The target is the heat resistant RNA dependent ATPase of Thermus thermophilus, possibly just one domain of it, and the binder is an 86-residue minibinder. Every structure here, like every gain, loss or neutral effect, is a computed estimate rather than a measurement.

Target: GAMAERSLLTGEEGWRTYKATGPALSLPALVALLKGQGLEVGKVAEAEGGFYVDLRPEARPEVAGLRLEPARRVEGLLEIPSRTRRPARA

Starting design: SVEGDYLFAALSMPDKKKGKGKEVRAIVNVPEDEDIDEIIKNIIKAVEKELKKRGYKNSVELTDKKVYEVGDERYLRLDLTFRIVQ

Predicted complex (target, then binder):
């Protein structure tokens, strides 16, 4: 079958990772802007110069004040263990 | 299932070709209920592991720590500076 898109951040199927940039952007502001456009938001990670954010592959995101480009790879991020518990997913 | 979730720290590593810096900067957005001291310890370990992968044999020393509340106080943004030491 066709290859499902996978998040570059988590490896989960069903996500396309974008690089988001914009002036004075914060993590909560980015999420609010995206959700305000009706977009489902997955994992978000701050990087130098912007954010990586998972959106659904069928989304066609156009958000005023943001540059959103599909990411080819994730650079400049380091995974840090945390105690915050997430529900397990297969 | 995976035990423990991961946070992502944005790293700014020194660029040997530009002849600059023995500093590593790490930016991470952390849910408010996380143990900040433990997160910093984990960042140190992860930075040192990343340096080792890049051929460094050095350790790091935290030289600056800035902590900001972001959003409706649901996240803390850590802005850490480390110096690469012998």
């Amino acid at each position: 079958g066709a290859m499902a898109e996978r998040s570059l951040l988590t490896g989960e199927e069903g996500w396309r990772t974008y690089k988001a940039t914009g002036p004075a952007l914060s993590l909560p502001a980015l999420v609010a802007l995206l959700k305000g456009q009706g977009l489902e938001v997955g994992k978000v990670a701050e990087a130098e110069g912007g954010f990586y954010v998972d959106l659904r592959p069928e989304a066609r995101p156009e958000v005023a004040g943001l540059r959103l480009e599909p990411a080819r790879r994730v650079e400049g991020l380091l995974e840090i263990p945390s105690r915050t518990r997430r529900p397990a997913r297969a | 299932s995976v035990e423990g979730d991961y946070l992502f720290a944005a790293l700014s590593m020194p660029d040997k070709k530009k002849g600059k810096g023995k500093e590593v900067r790490a930016i991470v957005n952390v849910p408010e209920d996380e143990d900040i001291d433990e997160i910093i310890k984990n960042i140190i370990k992860a930075v040192e592991k990343e340096l080792k992968k890049r051929g460094y044999k050095n350790s790091v020393e935290l030289t600056d720590k800035k902590v900001y509340e972001v959003g409706d106080e649901r996240y803390l943004r850590l802005d850490l500076t480390f110096r690469i030491v012998q």

The binder's first strand lies along the target, with Asp5, Leu7, Ala9 and Leu11 making backbone hydrogen bonds to the target's Ser82, Ile80, Leu78 and Gly76, respectively. The binder's first helix covers the same stretch. Its other strands reach the target's Leu27 and Pro28, and its Arg77 forms a salt bridge with the target's Glu46. Each step changes the parent sequence, the best design so far.

## Step 1: D5G

The binder's loop residue Asp5 hydrogen-bonds to the target's Ser82 through the backbone. Swapping in D5G is predicted to leave a weaker binder, with no reliable placement on the target. Glycine can make the same backbone bonds, so its flexibility may be the cost.

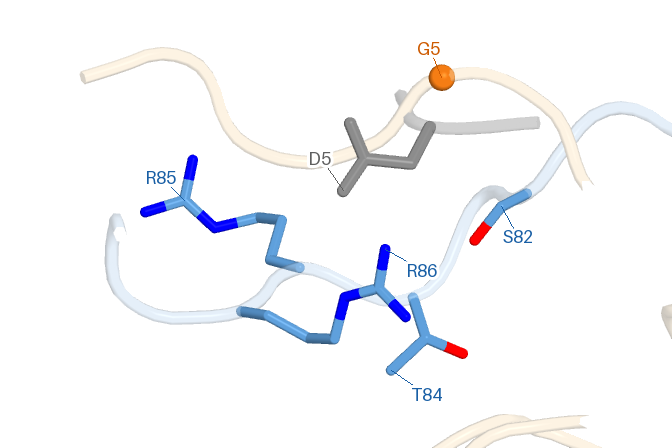
D5G near the target's Ser82, Thr84, Arg85 and Arg86, with the old side chain gray, the new one orange and target residues blue. Each close-up shows one of several predicted models, with close polar atoms joined by dashes; the description keeps to bonds found in a majority of the models.

## Step 2: S1Y

Ser1, at the binder's N-terminus, has no lasting target contact. Against the parent sequence, S1Y is predicted to give a far poorer binder. Its position becomes uncertain, which the contacts do not explain.

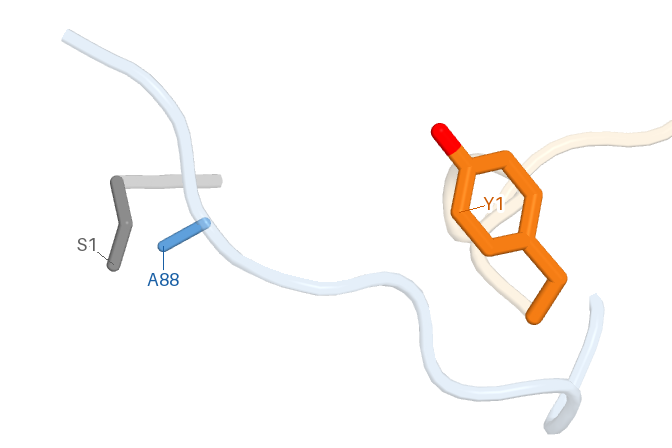
S1Y overlaid on the parent's pose, with the target's Ala88.

## Step 3: S1T/N29F

The binder's Ser1 is free, while Asn29, on its second strand, rests against the target's Leu27 and hydrogen-bonds to Glu46. With S1T/N29F, the modelled binder holds the target much less firmly and finds no settled pose. Phenylalanine cannot replace that side-chain hydrogen bond, though either swap could be responsible.

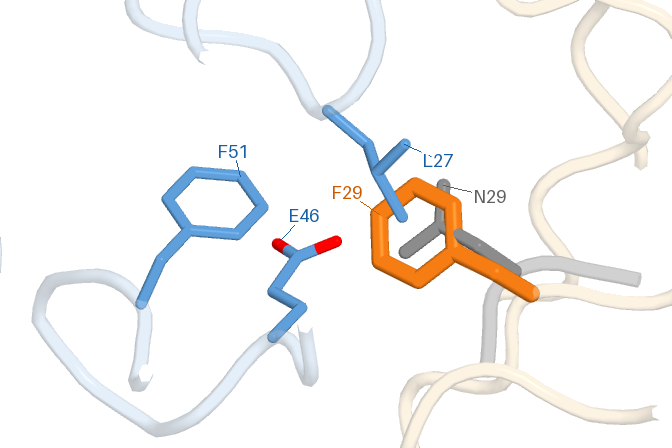
N29F overlaid on the parent's pose, with the target's Leu27, Glu46 and Phe51.

## Step 4: V47L

Val47, in the binder's first helix, just grazes the target's Leu78. Owing to V47L, the predicted complex weakens sharply and loses its defined arrangement. The longer leucine may not fit between helix and sheet.

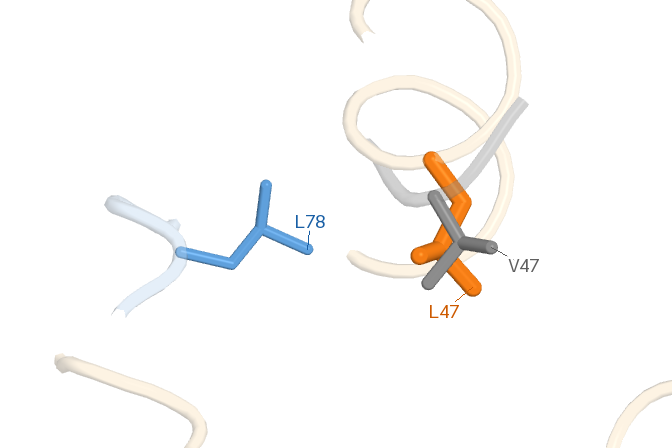
V47L beside the target's Leu78.

## Step 5: N29S

The binder's Asn29 touches the target's Leu27 and hydrogen-bonds to Glu46. Swapping in N29S is predicted to make a much stronger binder, which becomes the parent sequence.

Ser29 keeps both contacts and adds a backbone hydrogen bond with Glu46. The binder's Phe8 and Ala10 also pair their backbones with Glu46, and Ala10 meets the target's Tyr52. Phe8 loses the target's Leu9 and Leu77, and the binder's Ala9 loses Ile80. The shorter polar side chain probably lets the first strand settle close enough to pair along both edges.

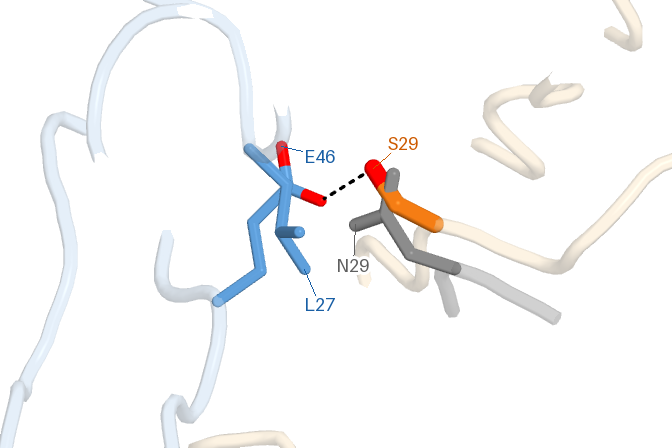
N29S with the target's Leu27 and Glu46.

## Step 6: S1M/L11M/E34Q/I43L

In the binder, Ser1 is free, and Leu11 lies against the target's Gly76 and Leu78, pairing with the Gly76 backbone. Glu34 touches the target's Ser82 and bonds to the Arg83 backbone, while Ile43 rests on Ile80. Against the parent sequence, S1M/L11M/E34Q/I43L is predicted to bind far more poorly. No clear pose emerges. Reshaping two hydrophobic contacts may spoil the fit, but no swap is isolated.

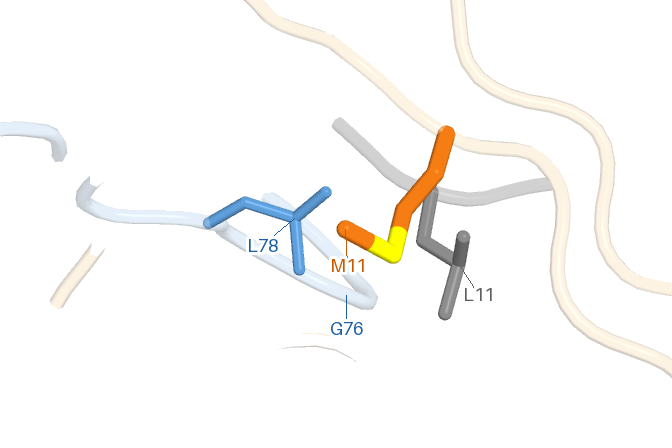
L11M overlaid on the parent's pose, with the target's Gly76 and Leu78.

## Step 7: L7Y

The binder's Leu7 pairs its backbone with the target's Ile80 and leans on Ser82. With L7Y, the binder is expected to hold the target much less firmly, and its placement is unreliable. The ring may be hard to accommodate among this parent's neighboring side chains.

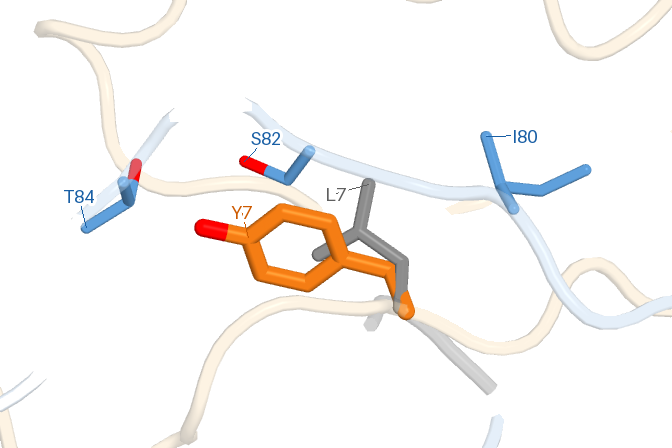
L7Y with the target's Ile80, Ser82 and Thr84.

## Step 8: F8L/I43V/E50F/K52R

The binder's Phe8 contacts the target's Thr10, Lys43, Ala45 and Glu79 and pairs with the Glu46 backbone. In the binder's helix, Ile43 meets the target's Ile80, Glu50 lies over Gly76 and Leu78, and Lys52 has no regular partner. Owing to F8L/I43V/E50F/K52R, the predicted complex strengthens, and all four swaps enter the parent sequence.

Leu8 keeps the backbone pairing and trades the target's Thr10 for Leu77. Val43 and Phe50 keep their predecessors' partners, Arg52 stays free, and the binder's Val28 loses the target's Ile80. Phenylalanine plausibly covers the hydrophobic Leu78 better than a charged glutamate, but the gain belongs to the set.

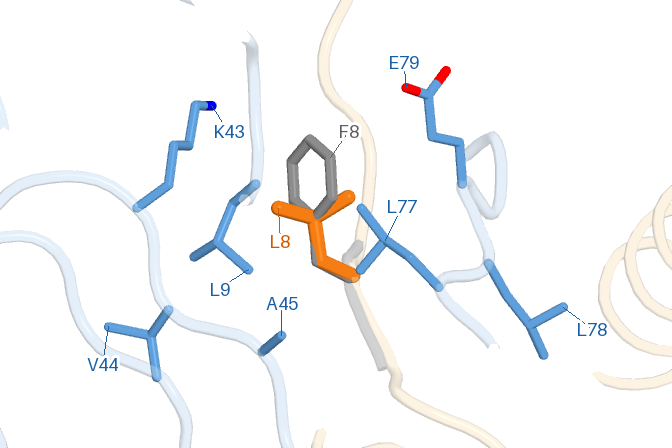
F8L among the target's Leu9, Lys43, Ala45, Leu77 and Glu79.

## Step 9: L11Y/I27T/E38L/I39M

The binder's Leu11 sits on the target's Gly76 and Leu78, and its Ile27 on Glu46 and Glu48. Its helix residues Glu38 and Ile39 brush the target's Arg83 and touch Ser82, respectively. Swapping in L11Y/I27T/E38L/I39M is predicted to leave a much weaker binder, without a dependable pose. Extra bulk at 11 or reduced packing at 27 could contribute.

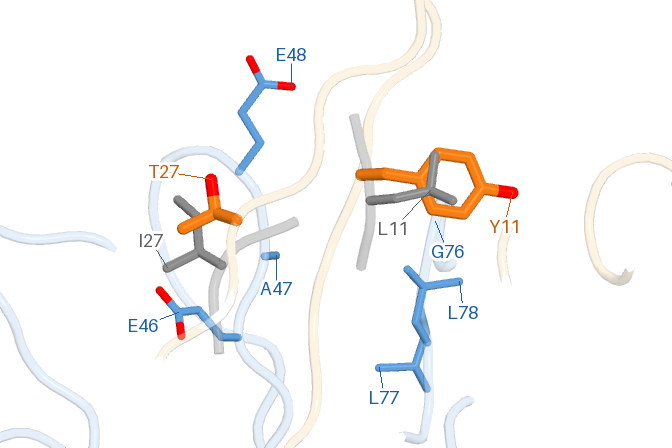
L11Y/I27T with the target's Glu46, Glu48, Gly76 and Leu78.

## Step 10: V2Y/L7Y

The binder's Val2 makes no consistent contact, and Leu7 still pairs with the target's Ile80 and touches Ser82. Against the parent sequence, V2Y/L7Y is predicted to give a better binder, and both swaps are carried forward.

Tyr2 stays off the target, and Tyr7 keeps the leucine's contacts. The binder's Val28 regains the target's Ile80, while its Tyr6 gains packing against Lys43 and loses Pro81. Since L7Y alone fares badly in step 7, context seems to matter. The smaller Val43 may make room for the ring, or Tyr2 or another intervening swap may help.

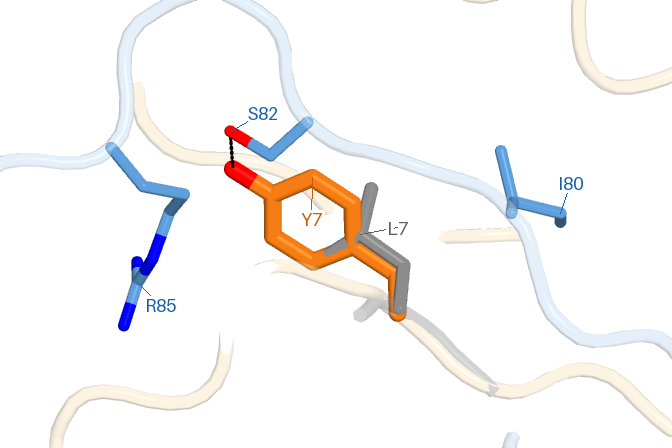
L7Y with the target's Ile80, Ser82 and Arg85.

## Step 11: D5R/S29W/F50K/V70I

The binder's Asp5 pairs with the target's Ser82, and Ser29 contacts Leu27 and bonds to Glu46. Its Phe50 covers the target's Gly76 and Leu78, and Val70, on the third strand, meets Ser26 and Pro28. With D5R/S29W/F50K/V70I, the modelled binder holds the target far less firmly and has no clear seat. Tryptophan may crowd the space that suits serine, and lysine returns a charge to a hydrophobic patch, though their effects cannot be separated.

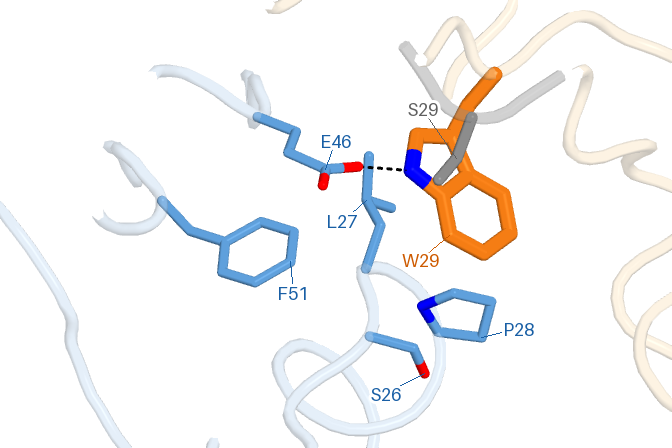
S29W with the target's Leu27, Pro28, Glu46 and Phe51.

## Step 12: E3D/L8E/A46I/F50H

The binder's Glu3 skims the target's Arg86, while Leu8 nestles among Leu9, Lys43, Ala45, Leu77 and Glu79 and pairs with Glu46. Its Ala46 and Phe50 share the target's Leu78, with Phe50 also on Gly76. Owing to E3D/L8E/A46I/F50H, the computed complex weakens greatly and its geometry becomes uncertain. One suspect is Glu8, which would put a negative charge among hydrophobic side chains and near the target's Glu79.

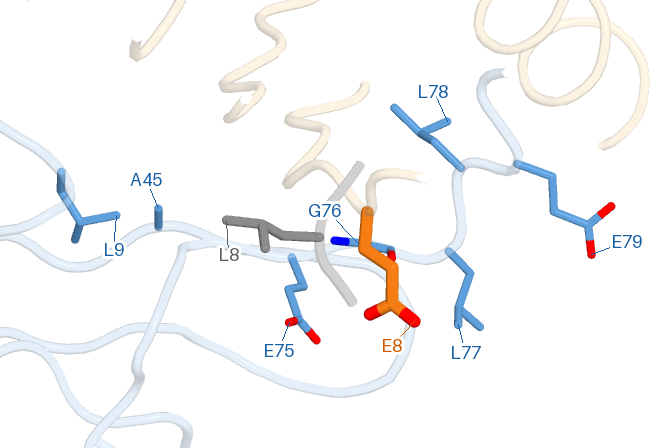
L8E with the target's Leu9, Ala45, Leu77 and Glu79.

## Step 13: D5E/D35S/F50I/Y75R

The binder's Asp5 pairs with the target's Ser82, and its loop residue Asp35 forms a salt bridge with Arg83. Its Phe50 covers the target's Gly76 and Leu78, and Tyr75, on the fourth strand, rests on Pro28. Swapping in D5E/D35S/F50I/Y75R is predicted to leave a far weaker binder that cannot be placed reliably. Giving up a salt bridge and two aromatic contacts together may be too costly.

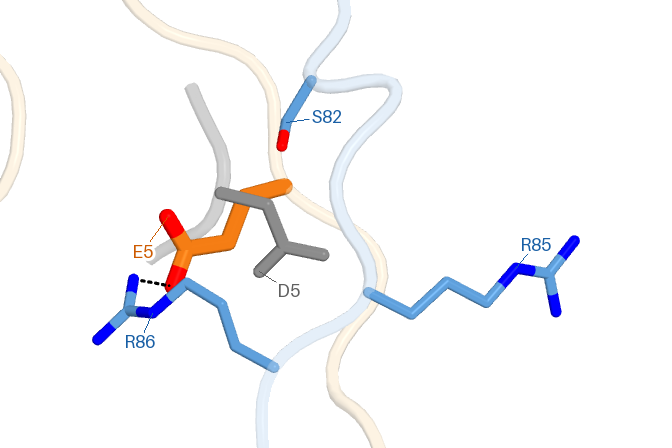
D5E with the target's Ser82, Arg85 and Arg86.

## Step 14: E38D/A46F

Along the binder's helix, Glu38 lies against the target's Arg83 and Ala46 against Leu78. Against the parent sequence, E38D/A46F is predicted to give a much poorer binder, with its pose unresolved. Aspartate preserves the charge, so crowding by phenylalanine seems the likelier cause, though it is not tested alone.

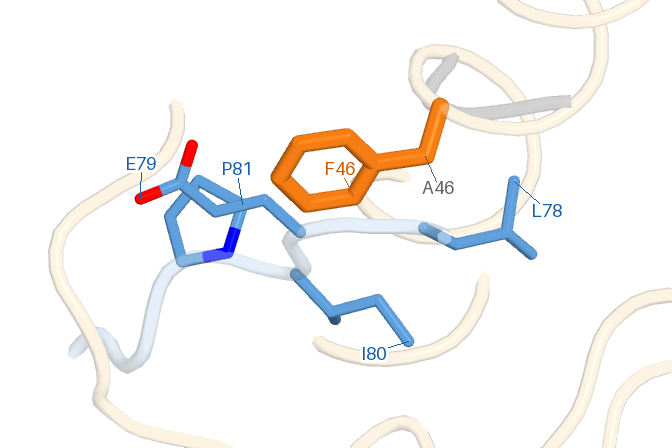
A46F overlaid on the parent's pose, with the target's Leu78 through Pro81.

## Step 15: G71T

Gly71, in a binder loop, lightly touches the target's Pro28. With G71T, the binder is expected to hold the target less firmly. Thr71 keeps no stable contact, and the neighboring Val70 loses the target's Ser26. The loop may need a backbone shape that glycine adopts more easily than branched threonine.

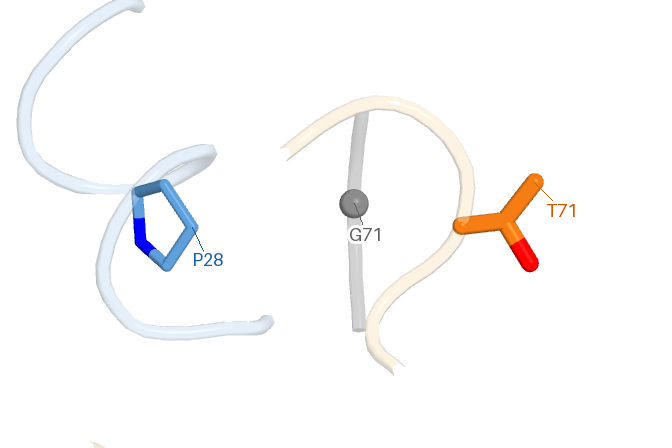
G71T near the target's Pro28.

## Step 16: A9Y/A46L

The binder's Ala9 pairs its backbone with the target's Leu78, and its Ala46 touches the same residue. Owing to A9Y/A46L, the predicted complex weakens severely, with no trustworthy pose. Both swaps add bulk where strand and helix meet the target, probably more than the space allows.

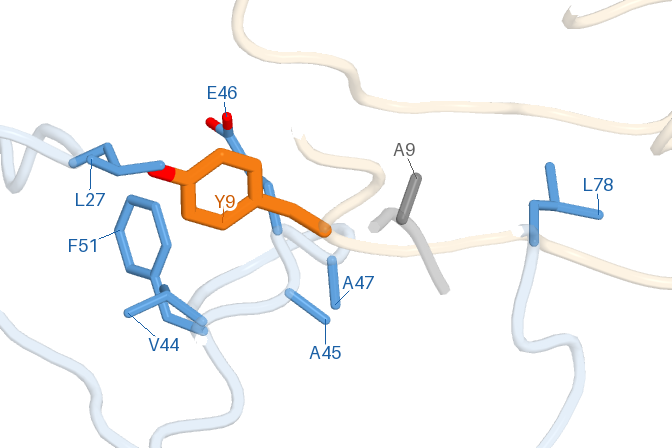
A9Y overlaid on the parent's pose, with the target's Val44 through Ala47, Phe51 and Leu78.

## Step 17: E3H/L11I

The binder's Glu3 faintly contacts the target's Arg86, while Leu11 pairs with Gly76 and rests on Gly76 and Leu78. Swapping in E3H/L11I is predicted to leave a weaker binder. His3 touches the target's Ala88, Ile11 keeps the leucine's contacts, and the binder's Leu8 gains the target's Val44. These contacts do not account for the decline.

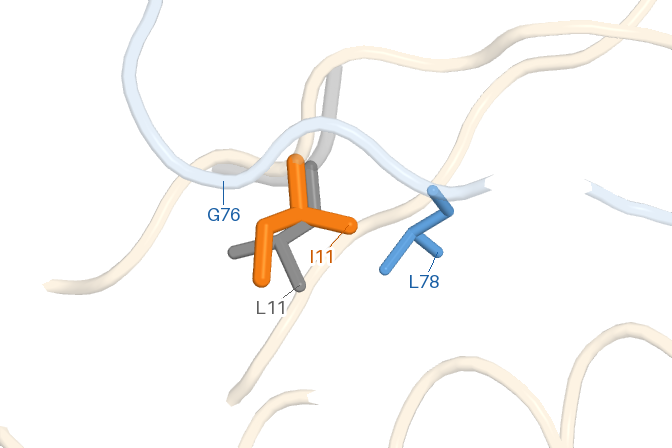
L11I with the target's Gly76 and Leu78.

## The resulting design

The best design is the parent sequence from step 10, carrying V2Y/L7Y/F8L/N29S/I43V/E50F/K52R. It is predicted to bind far better than the starting design, and its interface is modelled with confidence.

Final design: SYEGDYYLAALSMPDKKKGKGKEVRAIVSVPEDEDIDEIIKNVIKAVEKFLRKRGYKNSVELTDKKVYEVGDERYLRLDLTFRIVQ

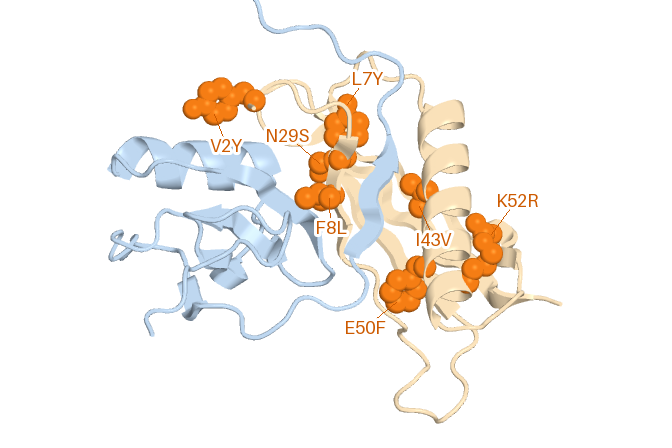
The final complex, with the target pale blue, the binder pale orange and side chains that differ from the start as orange spheres.

## What this target wants

The predictions favor a binder strand paired along both edges. Binder positions 5, 7, 9 and 11 bond to the target's backbone from Ser82 to Gly76, while 8 and 10 bond to Glu46. The favored side chains are hydrophobic leucines at 8 and 11 and small alanines at 9 and 10, with tyrosine at 7 working only in the later background. The clearest single gain is a small hydrogen-bonding serine at binder position 29, facing the target's Glu46.

The target's Leu78 and Ile80 appear to want close hydrophobic cover, supplied by the binder's Val28, Val43, Ala46, Val47 and Phe50. Around this core, the binder's Val70 and Tyr75 cover the target's Pro28, and its Arg25, Asp35 and Arg77 form salt bridges with the target's Glu48, Arg83 and Glu46, respectively.

In the binder, the predictions disfavor glycine at 5, tyrosine at 1, leucine at 47 and threonine at 71, each tested alone. Bulky residues at 9, 29 or 46 and charges at 8 or 50 also look best avoided, although that evidence comes from swaps made in combination.